Substitutions in an antibody Fv against the PLK4 CPB1 domain

The target is the cryptic POLO box 1 (CPB1) domain of the human serine/threonine-protein kinase PLK4: TLRSITSPLVAHRLKPIRQKTKKAVVSILDSEEVCVELVKEYASQEYVKEVLQISSDGNTITIYYPNGGRGFPLADRPPSPTDNISRYSFDNLPEKYWRKYQYASRFVQLVRSK

The starting Fv, with VH and VL each numbered sequentially: VH: QVQLVQSGAEVKKPGASVKVSCKASGYTFTDYYMHWVRQAPGQGLEWMGYINPYDGGASYHQNFKDRVTMTRDTSISTAYMELSRLRSDDTAVYYCAREYWYGFEGEYLDIWGQGTTVTVSS VL: DIVMSQSPSSLSASVGDRVTITCKSSQSIYDELYDKNLLAWYQQKPGKSPKLLIYWASTRESGVPDRFSGSGSGTDFTLTISSLQPEDFATYYCQQYYYGYTFGQGTKLEIK

All structures and binding effects described here are computed, not measured.

1. VL D35 forms salt bridges with target K22 and K23. What does VL D35W do to the complex? Prediction: The calculation disfavors it, and the starting Fv remains the running best. Tryptophan lies against both lysines but cannot pair with their charges, while VH W101 and F104 lose contact with target L110. The added bulk probably fails to repay the lost attraction.

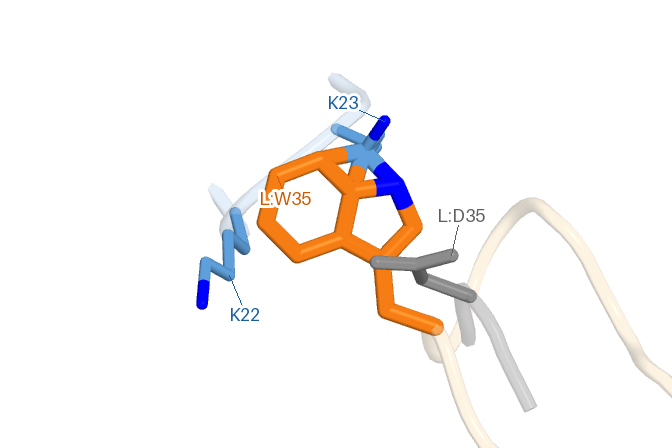
VL D35W beside target K22 and K23, with the old side chain gray, the new one orange and target residues blue. Dashes in these pictures mark polar contacts in a single prediction; the text follows the consensus of the predictions, so the two can differ.

2. VH G103 grazes target L110, and VL D31 forms a salt bridge with target R99. How does a design with VH G103F and VL D31F fare? Prediction: It is expected to be a stronger binder and becomes the running best. VL F31 rests on target R99, K100 and Y103, whereas VH F103 finds no lasting partner. The tyrosine ring and the hydrocarbon stems of those basic residues may suit an aromatic neighbor, though neither substitution is tested alone.

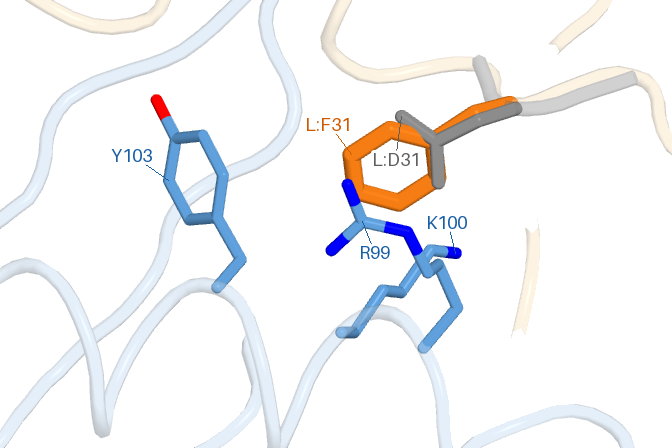
VL D31F with target R99, K100 and Y103.

3. VH Y50 hydrogen-bonds to the target S4 backbone, VH Y54 lies against target R112 and S113, and VL F31 covers target R99, K100 and Y103. What follows from VH Y50E, VH Y54S and VL F31W? Prediction: The design is strongly disfavored and is dropped. No reliable binding arrangement emerges, so contacts cannot show which substitution is responsible.

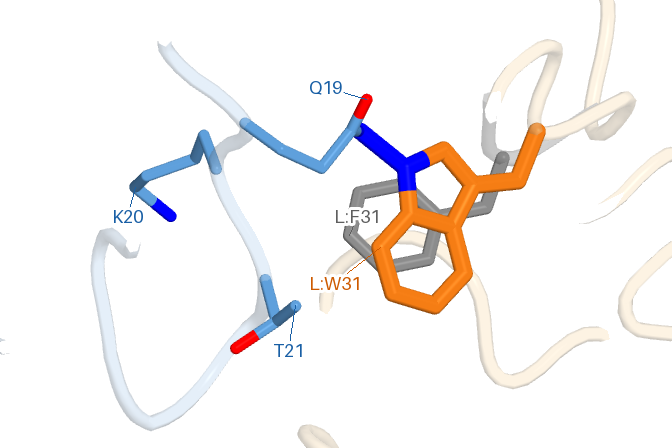
VL F31W with target Q19, K20 and T21, the old binder overlaid on the new pose.

4. VH Y54 meets target R112 and S113, VL D35 rests against target K23, and VL G100 skims target L2 and S4. What is the effect of VH Y54S, VL D35Q and VL G100N? Prediction: Together they are predicted to be very damaging, and the running best stands. The Fv's placement is uncertain. Losing a ring and an acid near basic target residues may contribute.

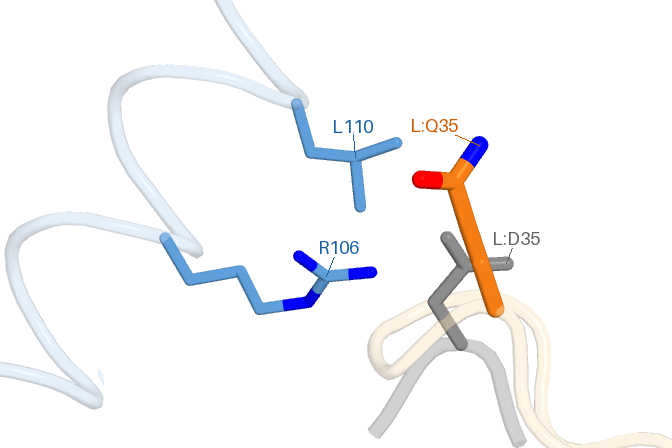
VL D35Q with target R106 and L110, the old binder overlaid on the new pose.

5. VH Y102 has no regular target partner, VL F31 sits on target R99, K100 and Y103, and VL Y99 contacts target L2, E95 and W98. How do VH Y102V, VL F31K and VL Y99K compare? Prediction: They are predicted to destabilize the complex greatly and are discarded. The modelled geometry is unreliable, but a lysine beside target R99 and K100 would plausibly be repelled.

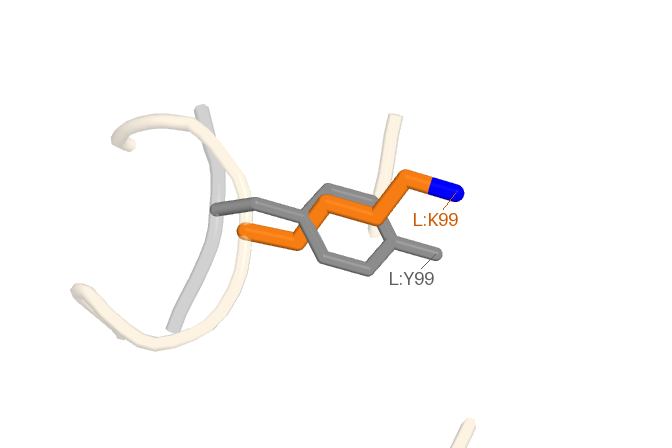
VL Y99K, the old binder overlaid on the new pose, with no target residue near enough to draw.

6. Starting from those same contacts of VL F31 and Y99, what happens with VL F31K and VL Y99S? Prediction: The calculation strongly disfavors the pair, leaving the running best unchanged. Again the Fv has no dependable placement. Suspicion falls on the shared VL F31K, although VL Y99 is also replaced in both designs.

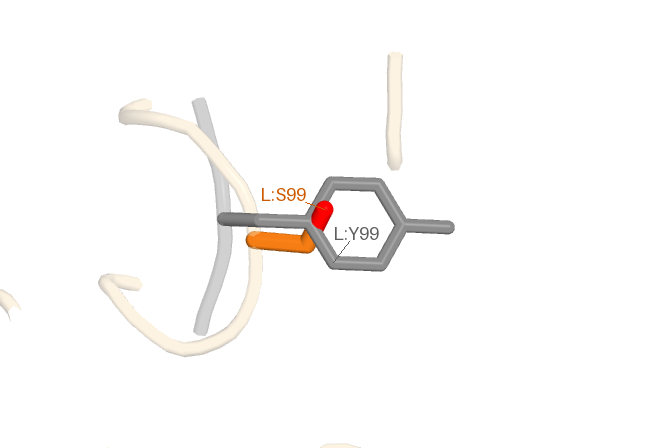
VL Y99S, the old binder overlaid on the new pose, with no target residue near enough to draw.

7. VL Y34 leans on target Y103. What does VL Y34T do? Prediction: A weaker binder is expected, so tyrosine stays. Threonine still reaches target Y103, but the VL Y98 backbone loses its hydrogen bond to target R99. A small polar side chain probably covers the target's ring less well than another ring does.

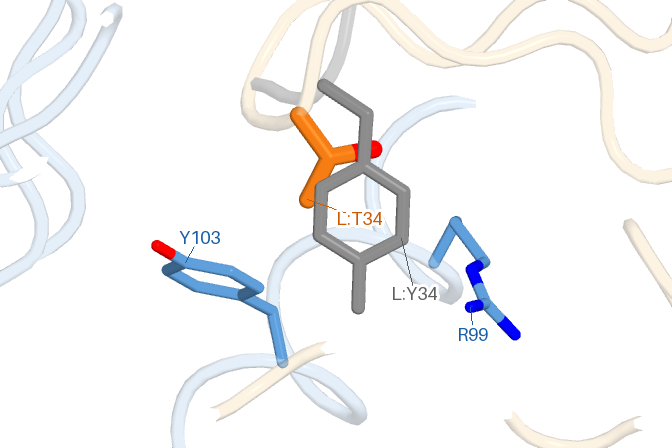
VL Y34T with target R99 and Y103.

8. VL Q27 only brushes target E95, while VL L33 nestles among target A24, V36, L38, K100 and Y103. How does the complex respond to VL Q27K with VL L33E? Prediction: The pair is predicted to be severely damaging and is not kept. The new contacts cannot be trusted, but placing a carboxylate in a largely nonpolar patch is a likely cost.

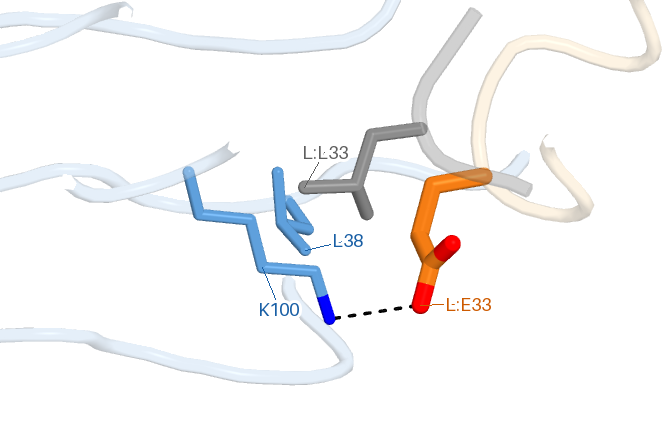
VL L33E with target L38 and K100, the old binder overlaid on the new pose.

9. VL Y97 makes marginal contact with target R99. What comes of VL Y97W? Prediction: It is predicted to stabilize the complex and joins the running best. The Fv shifts, the VL W97 backbone hydrogen-bonds to target R99, and VH F103 now meets target V26, Y103 and F107, partly replacing VH F104. Since the new bond uses the backbone, the larger ring may act indirectly by reseating the loops.

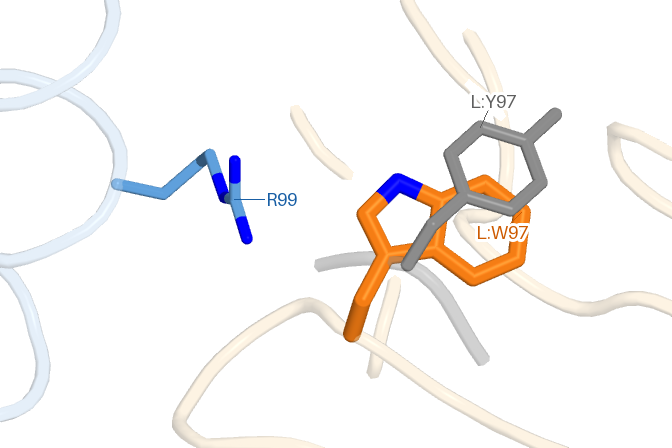
VL Y97W with target R99.

10. VL L33 contacts target L38, K100 and Y103, the VL W97 backbone bonds to target R99, and VL G100 grazes target L2 and W98. What results from VL L33W, W97Q and G100H? Prediction: The design is expected to be a much weaker binder and is set aside. In a shifted pose, VL W33 also reaches target A24, V36 and L52, and VL H100 meets target S4. However, VL Q97 lacks the backbone bond, and VL E32 loses its salt bridge to target K100. These losses may outweigh the wider packing.

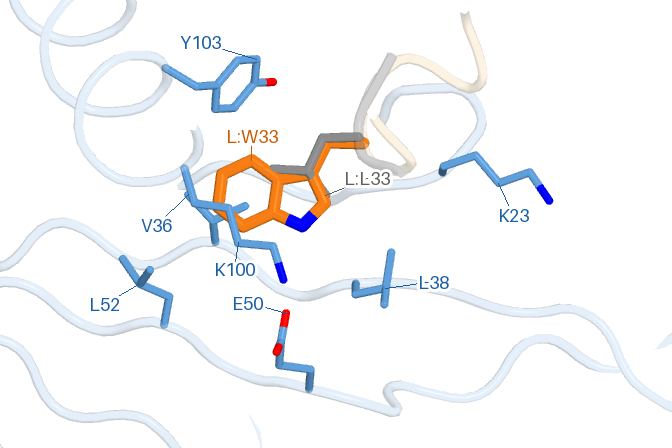
VL L33W with target K23, V36, L38, E50, L52, K100 and Y103.

11. VL E32 touches target L38 and forms salt bridges with target K40 and K100, while VL Y101 rests on target W98. How do VL E32G and Y101W fare? Prediction: The calculation heavily disfavors them, and neither is retained. Glycine only skims target K23 and L38, and tryptophan scarcely reaches target S4. Lost charge pairing is a plausible cause, but it cannot be separated from the lost packing.

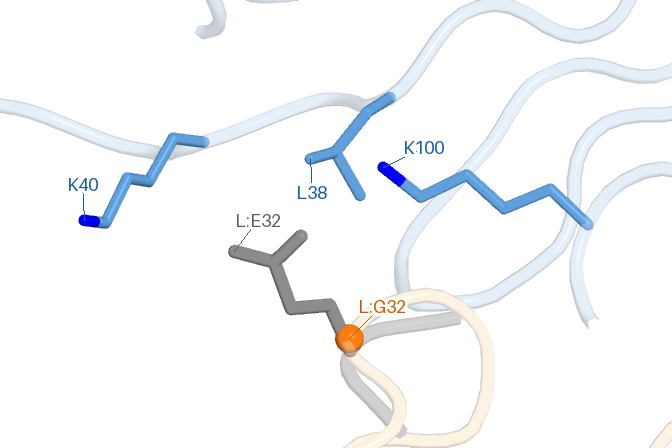
VL E32G with target L38, K40 and K100.

12. VH Y50 lightly touches target T6 and Q102, VH G57 has no consistent partner, and VL L33 lies on target L38, K100 and Y103. What do VH Y50S, VH G57S and VL L33D do? Prediction: They are predicted to destabilize the complex sharply, so the running best holds. No clear binding mode is found. As in design 8, an acid replacing VL L33 may be poorly suited to its nonpolar surroundings.

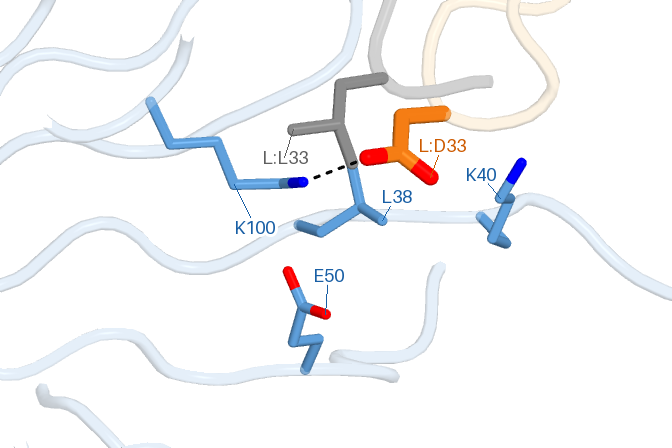
VL L33D with target L38, K40, E50 and K100, the old binder overlaid on the new pose.

13. VH S59 contacts target T6, VH F104 contacts target Q19 and T21, and VL Y99 contacts target E95 and W98. What is the effect of VH S59E, VH F104L and VL Y99E? Prediction: The combination is predicted to be slightly advantageous and becomes the running best. As the pose shifts, VH E59 hydrogen-bonds to the side chain and backbone of target T6, and VL E99 does likewise with target S4. VH L104 settles against target T21, Y103 and F107. The glutamates may help secure the target's N-terminal loop, though individual contributions are unresolved.

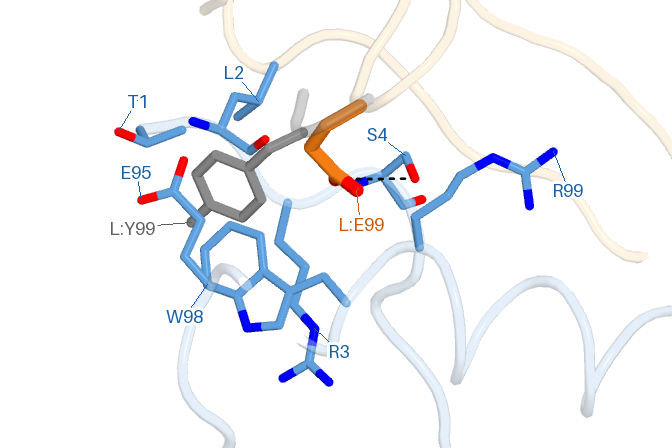
VL Y99E with target T1, L2, R3, S4, E95, W98 and R99.

14. VL Y98 lies against target R99 and hydrogen-bonds to it through its own backbone. What does VL Y98L change? Prediction: It is predicted to be tolerated, with no clear gain, so the running best keeps tyrosine. The pose shifts and the packing on target R99 is lost, but the backbone bond survives, suggesting that this ring is dispensable.

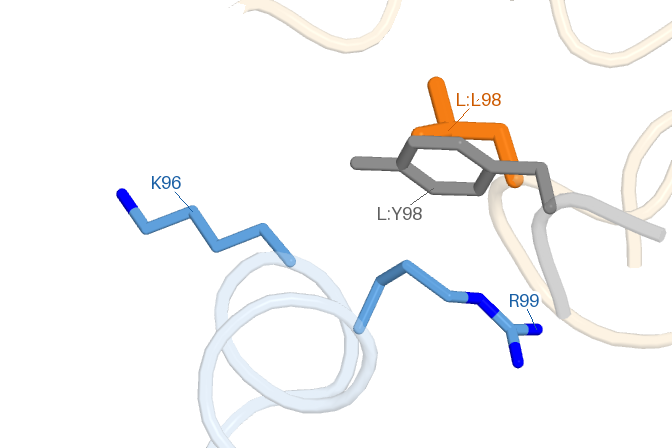
VL Y98L with target K96 and R99.

15. VH E59 engages target I5 and T6, VH E105 bonds to the target K22 backbone, and VL Y98 contacts target R99. How do VH E59S, VH E105D and VL Y98L compare? Prediction: The calculation neither favors nor disfavors the design, and it is not adopted. With the Fv repositioned, VH S59 bonds to the backbone of target R3 and S4, VH D105 has no persistent partner, and VL L98 only brushes target R99. New contacts may offset the lost ones.

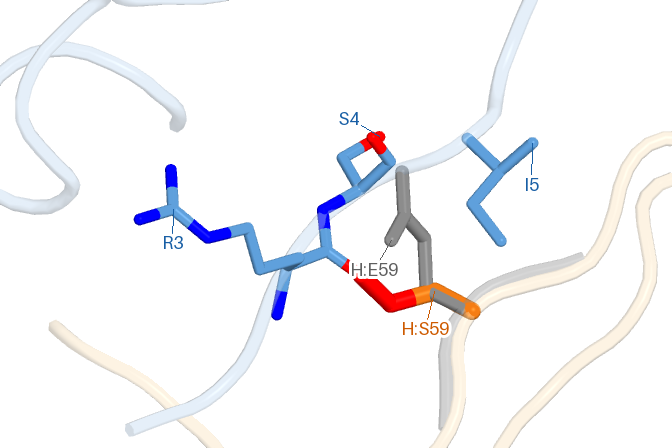
VH E59S with target R3, S4 and I5, the old binder overlaid on the new pose.

The overall best is design 13, which is expected to be a much stronger binder than the starting Fv. It carries VH S59E, G103F and F104L, with VL D31F, Y97W and Y99E.

Its sequence is: VH: QVQLVQSGAEVKKPGASVKVSCKASGYTFTDYYMHWVRQAPGQGLEWMGYINPYDGGAEYHQNFKDRVTMTRDTSISTAYMELSRLRSDDTAVYYCAREYWYFLEGEYLDIWGQGTTVTVSS VL: DIVMSQSPSSLSASVGDRVTITCKSSQSIYFELYDKNLLAWYQQKPGKSPKLLIYWASTRESGVPDRFSGSGSGTDFTLTISSLQPEDFATYYCQQWYEGYTFGQGTKLEIK

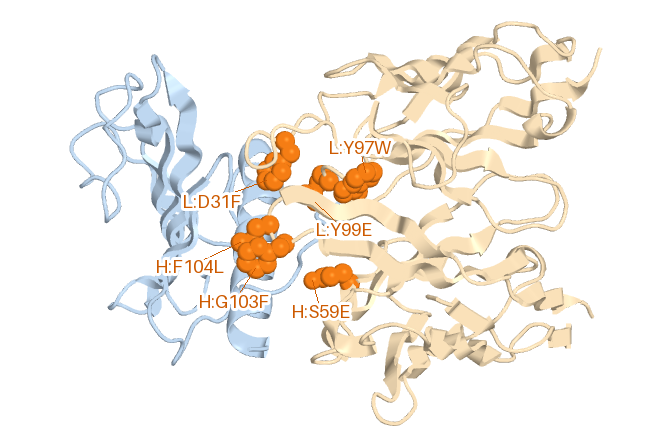
The final complex, with the target pale blue, the binder pale orange and side chains that differ from the start as orange spheres.

Against this target, the predictions favor nonpolar packing flanked by acids. Rings at VL 31 and 34 cover target Y103, and leucine at VL 33 reaches target V36 and L38. Hydrophobic VH W101, F103 and L104 meet the target helix from Y103 to L110, while tryptophan at VL 97 seems to help indirectly. Among the acids, VL E32 pairs with target K40 and K100, VL D35 with target K23, VH E99 with target R106, and VH E107 with target R99 and R106.

Polar contacts complete the modelled interface. VH Y33 and N52 hydrogen-bond to target Q109, and VL Y101 to target Q102 and R106. Hydrogen-bonding side chains at VH 59 and VL 99 suit the target's N-terminal loop, though the preference for glutamate is slight at most.

The predictions argue against tryptophan at VL 35 and threonine at VL 34. Less certainly, because these come only in combinations, they also discourage acids at VL 33, lysine at VL 31, and the loss of VL E32 or the rings of VH Y50 and Y54.